The target was a winged helix-turn-helix transcriptional regulator from the Terrabacteria group.

Target sequence: MASDPFKALGDPHRRAIVELLGKGPRSVQEIADDLPISRPAVSRHLRLLKSARLVIDESKGARRLYQLHGAGVEAAQKYLDEVWGEAAARFRLLAENTKPARRKR

Starting nanobody, numbered sequentially along the chain: QVQLVESGGGMVQPGGSLRLSCAASGFSLSDRPLSWVRRAPGKGPEWVSTIIIIFGTTNYADSVKGRFTISRDNAKNTLYLQMNSLKPEDTALYYCAALEFGSEAVHWGQGTQVTVSS

This is the structural model for those sequences.
Amino acid sequence: MASDPFKALGDPHRRAIVELLGKGPRSVQEIADDLPISRPAVSRHLRLLKSARLVIDESKGARRLYQLHGAGVEAAQKYLDEVWGEAAARFRLLAENTKPARRKR
Amino acid sequence: QVQLVESGGGMVQPGGSLRLSCAASGFSLSDRPLSWVRRAPGKGPEWVSTIIIIFGTTNYADSVKGRFTISRDNAKNTLYLQMNSLKPEDTALYYCAALEFGSEAVHWGQGTQVTVSS
């Protein structure tokens, strides 16, 4: 079942995995060697990222390599563009930006 | 806590250049999509540029493409906007913004003023 890619990226370890895979394909062990998390935790995160369509895997000989899913990353980027493109609702705070909010904190 | 502080604004003649900075604290620049947004006098906010470090992507509004460049310095945890070939219509208060992936909440800086005139 596909999950929301932005919720999948709410976890900092999954963001680190995505950034690492942006540099090229990696096995579970190679990811675990580069991050402060266990191999089973890496496998679980990869399953969640795959479910969100942000990564894909393929067999290459005896190894399973993970990489970014280009179409999935592109889809997430386009959704983000829509969020920024609906700027007026998100930017009402900017139009109403005043000193009182800073001074209350 | 997430904080964003912009700097580098000022007065410049048409055709000139400025580099804006946005110092981030409370998070790594990779943790969130980051944008520049500007507000010209008497107008509403206008999106300028976005960088998503974990995807390795950048995007620009058509009005600034080829003139503005978004970038970062990871060691300083700082976002930049290099603005070249500045025009009077680029005059605005420039904000940096960070979007949280999970909640999609947006954090705003206080802004830095850019004025382009003769």

All structures and effects on binding described here came from computation, not experiment.

The first candidate, I54V/E104G, had a neutral predicted influence on binding, so the starting design remained the parent. In CDR2, the shorter valine kept target R15, V18 and E19 but lost L9. In CDR3, glycine gave up a hydrogen bond to target Y79, while binder G102 gained a backbone hydrogen bond with target F6. Losses and gains may have cancelled.

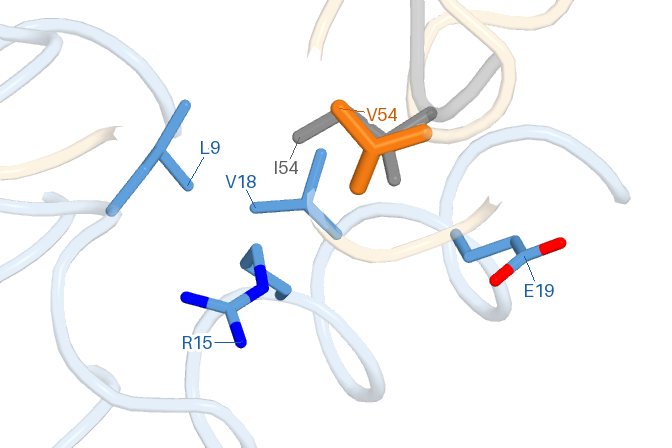
I54V beside target L9, R15, V18 and E19, with the old side chain gray, the new one orange and target residues blue. These views use one predicted model apiece and draw its polar contacts as dashes; the text goes by what most predictions agree on, which may be fewer bonds.

The L34V/L99A candidate was expected to bind far less avidly than the parent. Binder L34 in CDR1 had made no steady target contact, whereas L99 in CDR3 had rested against target W84. Trimming that leucine plausibly removed useful hydrophobic surface, but the candidate could not be placed reliably and neither mutation was tried alone.

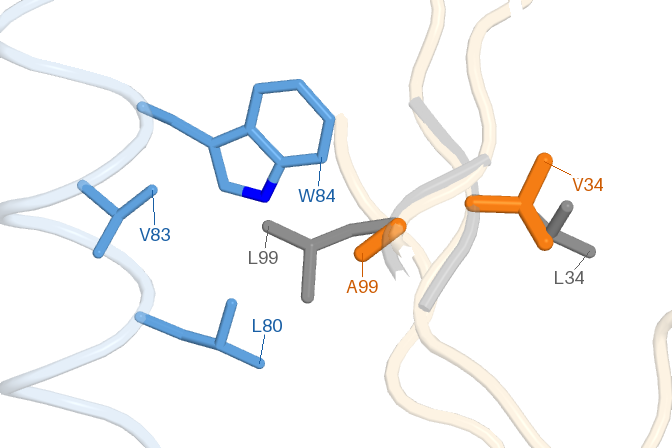
L34V/L99A laid onto the parent's pose, with target L80, V83 and W84.

For P33A/F101Y, the computed call was improved binding, and this candidate became the parent. A33 in CDR1 touched target L80 as proline had, and Y101 in CDR3 kept the aromatic contacts with target F6, L9 and R15. With the same partners before and after, these contacts did not explain the gain.

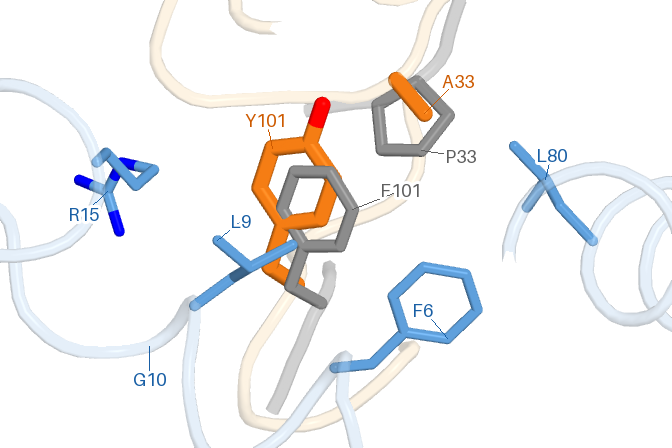
P33A/F101Y with target F6, L9, G10, R15 and L80.

Modelling of N59Q/A98F indicated severely impaired binding. In CDR2, N59 had grazed target Q77 and D81, and glutamine grazed only Q77. Position 98 in CDR3 stayed at the fringe of target W84. Such marginal contacts did not account for the loss, although a bulky phenylalanine might have disturbed the base of the loop.

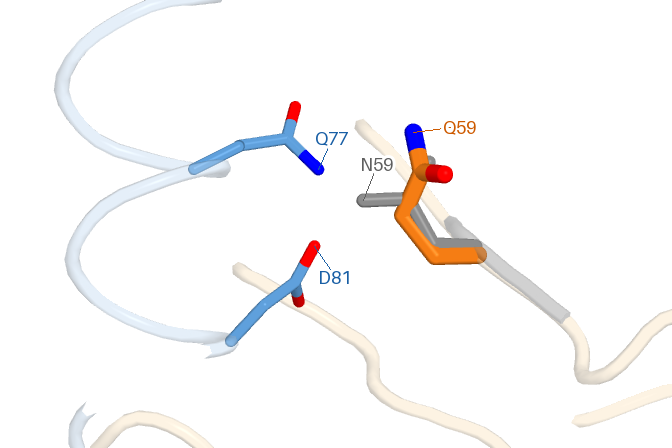
N59Q near target Q77 and D81.

Predicted affinity following V106I turned out essentially unchanged, and the parent was kept. This CDR3 position held on to target W84 but lost A87, while binder N59 gained a hydrogen bond to target D81. The extra methyl group seemed to be tolerated without adding anything.

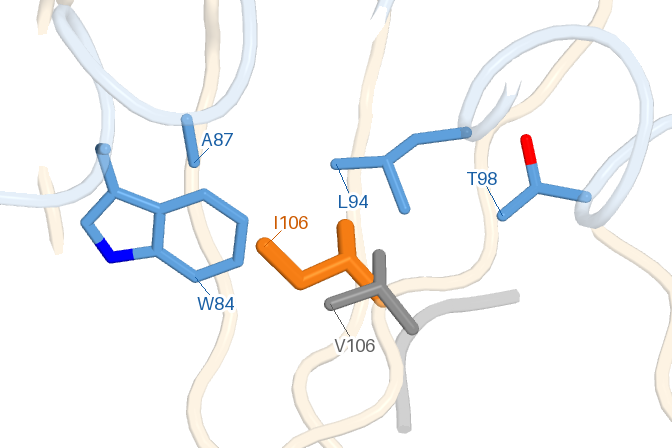
V106I with target W84, A87, L94 and T98.

S35F/E104M was predicted to favor binding and was carried forward. In CDR1, F35 traded serine's hydrogen bond to target W84 for packing against both L80 and W84. In CDR3, M104 stayed on target F6 while removing a negative charge near target D4. The pose shifted, and binder T50 gained a hydrogen bond to target D81. Fuller hydrophobic packing and relief of repulsion could each have contributed.

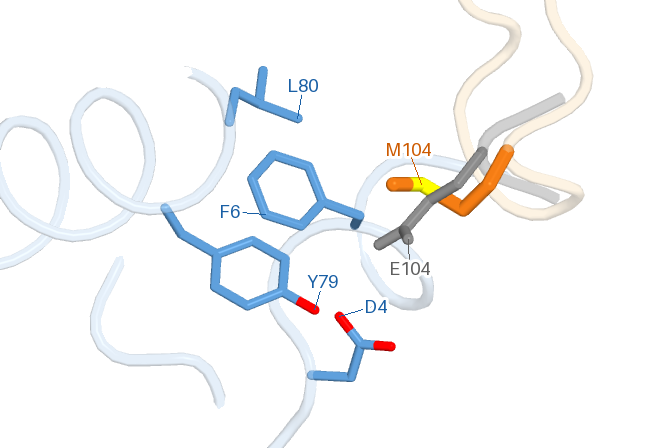
E104M among target D4, F6, Y79 and L80.

The F35S/I54V candidate was expected to bind less avidly than its new parent. Binder S35 recovered its hydrogen bond to target W84 but no longer reached L80, and V54 kept all of isoleucine's partners. Both mutations removed nonpolar bulk, for which the restored bond apparently did not compensate.

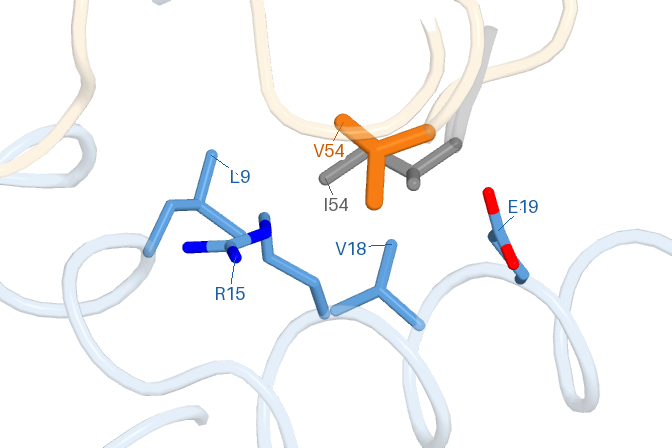
I54V against target L9, R15, V18 and E19.

For I54W/F55L, the computed call was greatly weakened binding, with no dependable pose. In the parent, these CDR2 neighbors had shared target L9 and V18, and F55 had also reached target L54, V73 and A76. Tryptophan may have been too large for this mostly hydrophobic patch, or leucine too small to replace the ring.

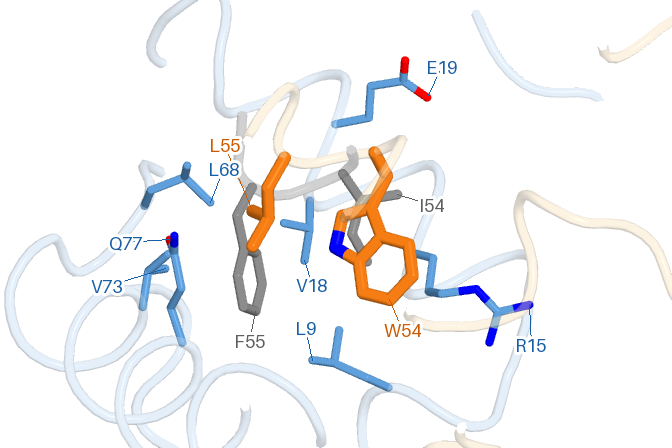
I54W/F55L with target L9, R15, V18, E19, L68, V73 and Q77.

The model's output for Y101R was sharply impaired binding, and the placement of the nanobody became uncertain. The tyrosine had lain against target F6, L9 and R15. Arginine removed that aromatic ring and would have brought a positive charge close to target R15, probably a poor match on both counts.

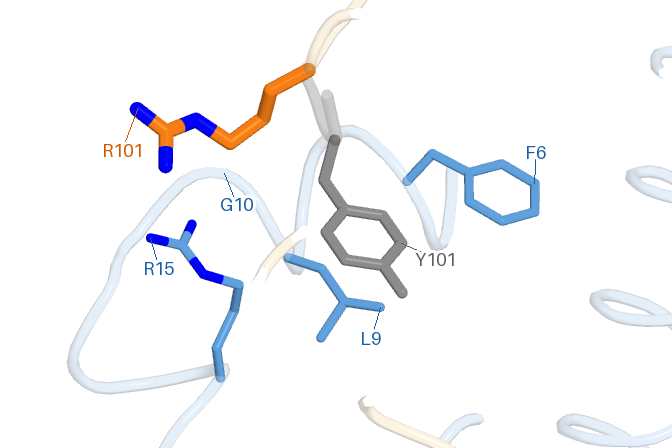
Y101R beside target F6, L9, G10 and R15.

Predicted affinity following Y101F turned out higher, and this candidate became the parent. The restored phenylalanine met the same target residues, F6, L9 and R15, in a shifted pose, so the site seemed to prefer a ring without the hydroxyl. That pointed to P33A as the helpful half of P33A/F101Y, though the background had since changed.

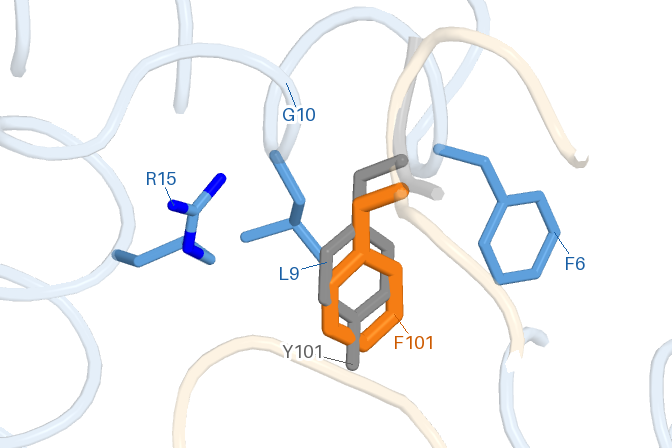
Y101F beside target F6, L9, G10 and R15.

F35M/I53H strongly disfavored binding in the model. The pose moved, and binder M35 kept target W84 but lost L80. In CDR2, H53 gained packing and a hydrogen bond with target E19, which isoleucine had only brushed. Losing the ring at 35 may have outweighed that bond, or the histidine may itself have been costly.

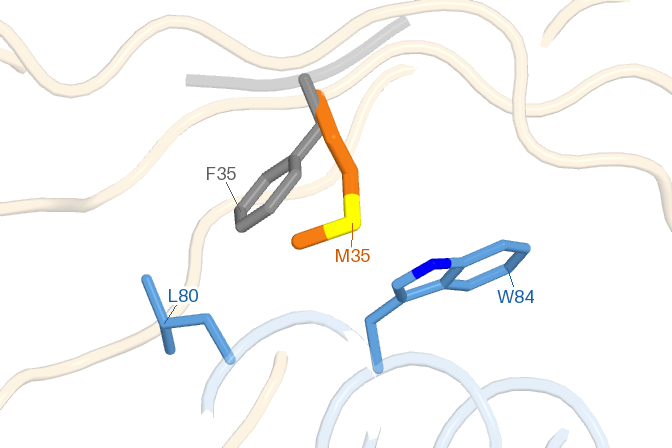
F35M with target L80 and W84.

The D31E/G102M candidate was expected to bind much less avidly than the parent. Despite keeping the charge, the longer E31 in CDR1 lost the salt bridge to target R15. In CDR3, M102 touched target K7 and G10 but lacked glycine's backbone hydrogen bond with F6. Both lost interactions depend on precise geometry, which the larger residues probably upset.

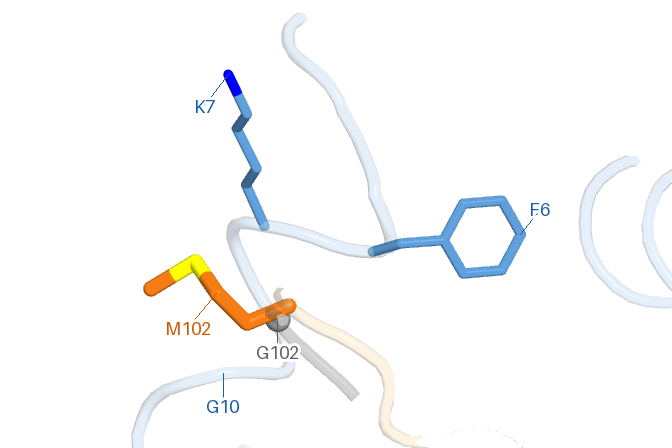
G102M near target F6, K7 and G10.

For V106I, tried again on the current parent, the computed call was about unchanged binding, and it was not adopted. Valine and isoleucine both lay against target W84, suggesting that either branched side chain sufficed.

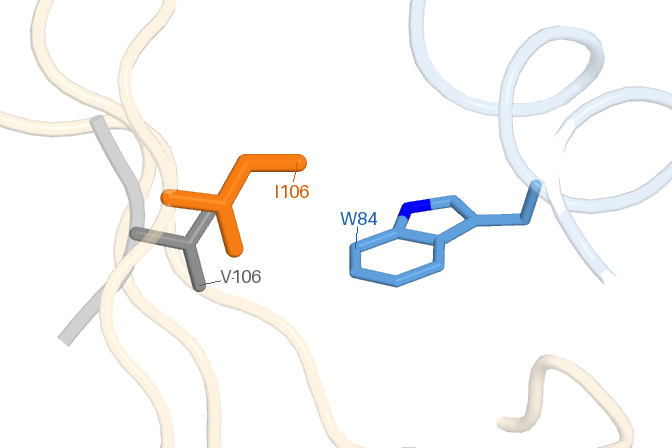
V106I next to target W84.

Modelling of M104L indicated impaired binding. Both side chains contacted target F6, so no lost partner explained the result. The flexible, unbranched methionine may have fitted against the ring more closely than leucine could.

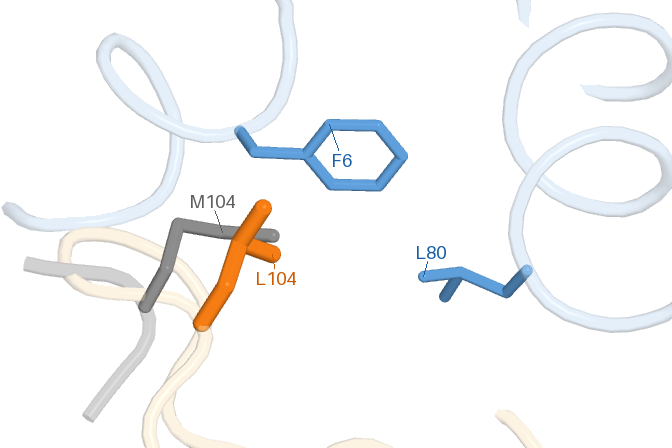
M104L with target F6 and L80.

Predicted affinity following S30N/G102M came out lower. In a shifted pose, N30 in CDR1 gained a hydrogen bond to target E19, while binder M102 touched target G10 and again lost the backbone bond with F6. Both candidates carrying G102M thus fared worse, which argued for glycine, although the mutation was never isolated.

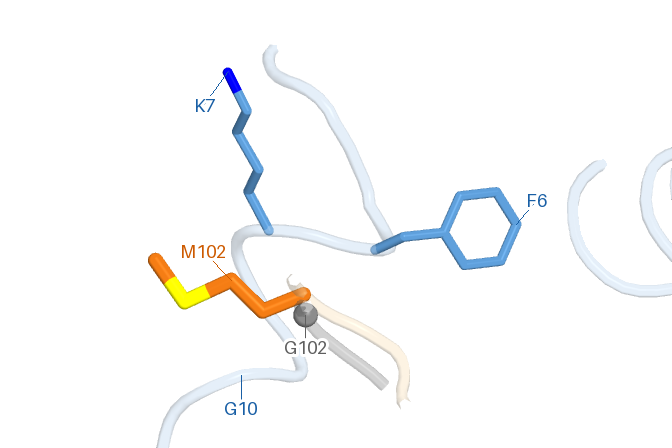
G102M alongside target F6, K7 and G10.

I54V on its own was predicted to disfavor binding. Valine retained target R15, V18 and E19 but fell short of L9, suggesting that isoleucine's extra carbon helped fill the site. E104G may therefore have masked a cost in the first candidate, and the decline with F35S/I54V could not be assigned simply to F35S.

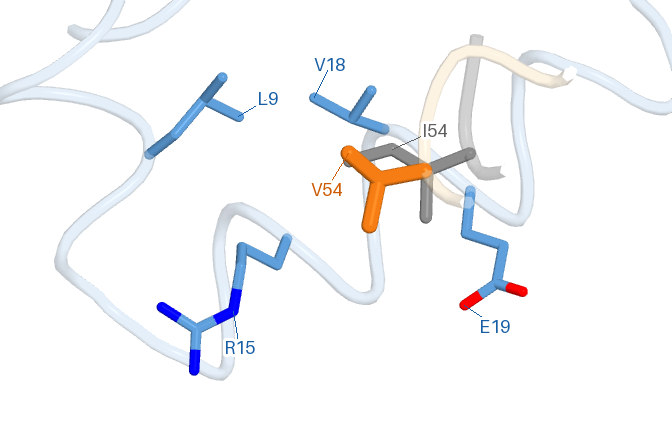
I54V among target L9, R15, V18 and E19.

The F55D/F101E candidate was expected to bind far less avidly than the parent, and no reliable complex emerged. Binder F55 had covered target L9, V18, L54, V73 and A76, and binder F101 had covered target F6, L9 and R15. Burying carboxylates on these largely nonpolar surfaces was probably too costly, even with target R15 nearby.

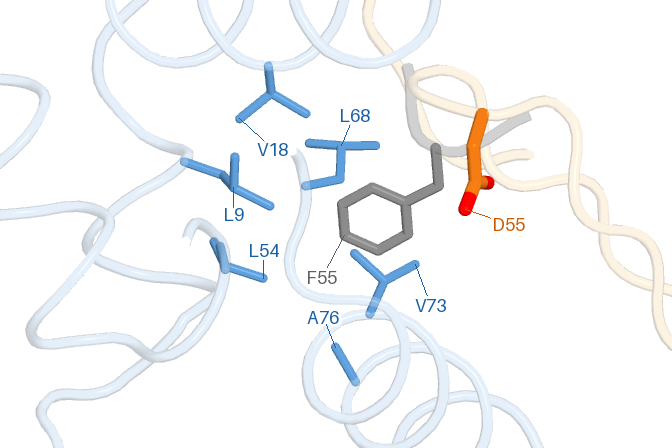
F55D laid onto the parent's pose, with target L9, V18, L54, L68, V73 and A76.

For F55D alone, the computed call was also greatly weakened binding, again without a trustworthy pose. A large loss therefore did not require F101E. The phenylalanine's partners on the target were all aliphatic and presumably offered nothing to offset stripping water from an aspartate.

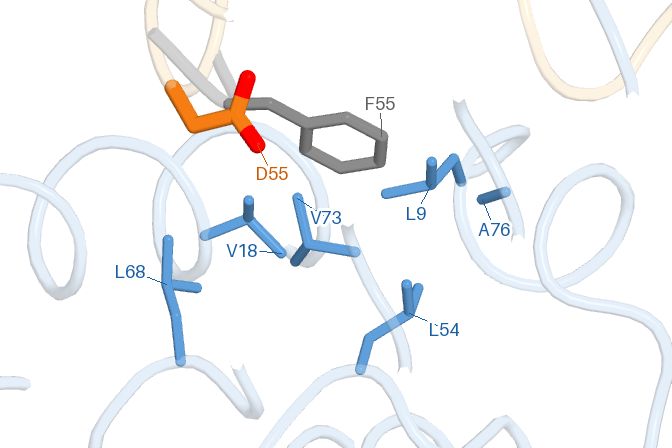
F55D overlaid on the parent's pose, near target L9, V18, L54, L68, V73 and A76.

The model's output for S30Y/I52Y was severely impaired binding. Binder Y30 hydrogen-bonded to target E19, and Y52 in CDR2 bonded to target D81 and the Q77 backbone, where isoleucine had simply leaned on Q77. However, the pose shifted, and framework residues V37 and W47 both came away from target W84. The bulky tyrosines may have made their contacts at the expense of more valuable packing.

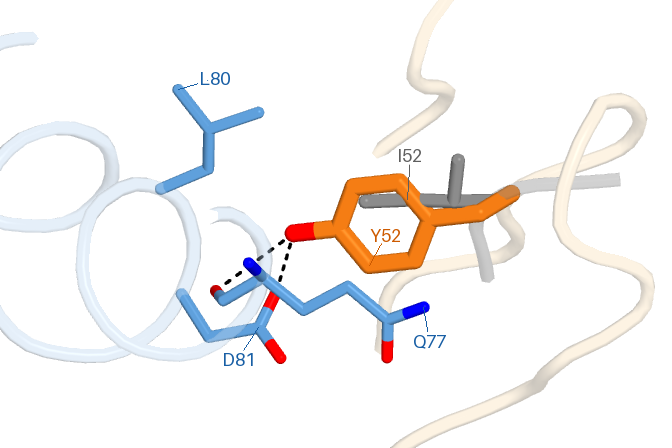
I52Y with target Q77, L80 and D81.

The best candidate overall was P33A/S35F/E104M, which had a confidently modelled interface and was predicted to bind far better than the starting design.

Final sequence: QVQLVESGGGMVQPGGSLRLSCAASGFSLSDRALFWVRRAPGKGPEWVSTIIIIFGTTNYADSVKGRFTISRDNAKNTLYLQMNSLKPEDTALYYCAALEFGSMAVHWGQGTQVTVSS

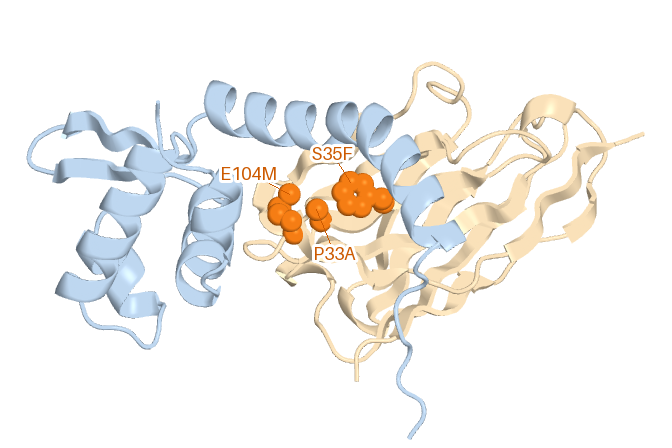
The whole final complex, with the target pale blue, the binder pale orange and the side chains of P33A/S35F/E104M as orange spheres.

The predictions favored well-fitted hydrophobic side chains on three parts of the target. Binder I54 and F55 covered the patch around target L9 and V18. An unsubstituted ring at binder 101 and a neutral, flexible methionine at 104 suited target F6. Binder F35, V37, W47, L99, V106 and W108 surrounded target L80 and W84, with alanine accepted nearby at binder 33. Polar support came from binder D31 pairing with target R15, G102 bonding to the target F6 backbone, and T50, T57 and N59 bonding to target Q77 or D81.

The predictions argued against aspartate at binder 55, arginine at 101, a shorter side chain at 54 and leucine at 104. Less directly, paired mutations counted against replacing G102, trimming F35 or L99, and enlarging I52 or A98. Added hydrogen bonds did not rescue candidates that gave up packing on target L80 or W84.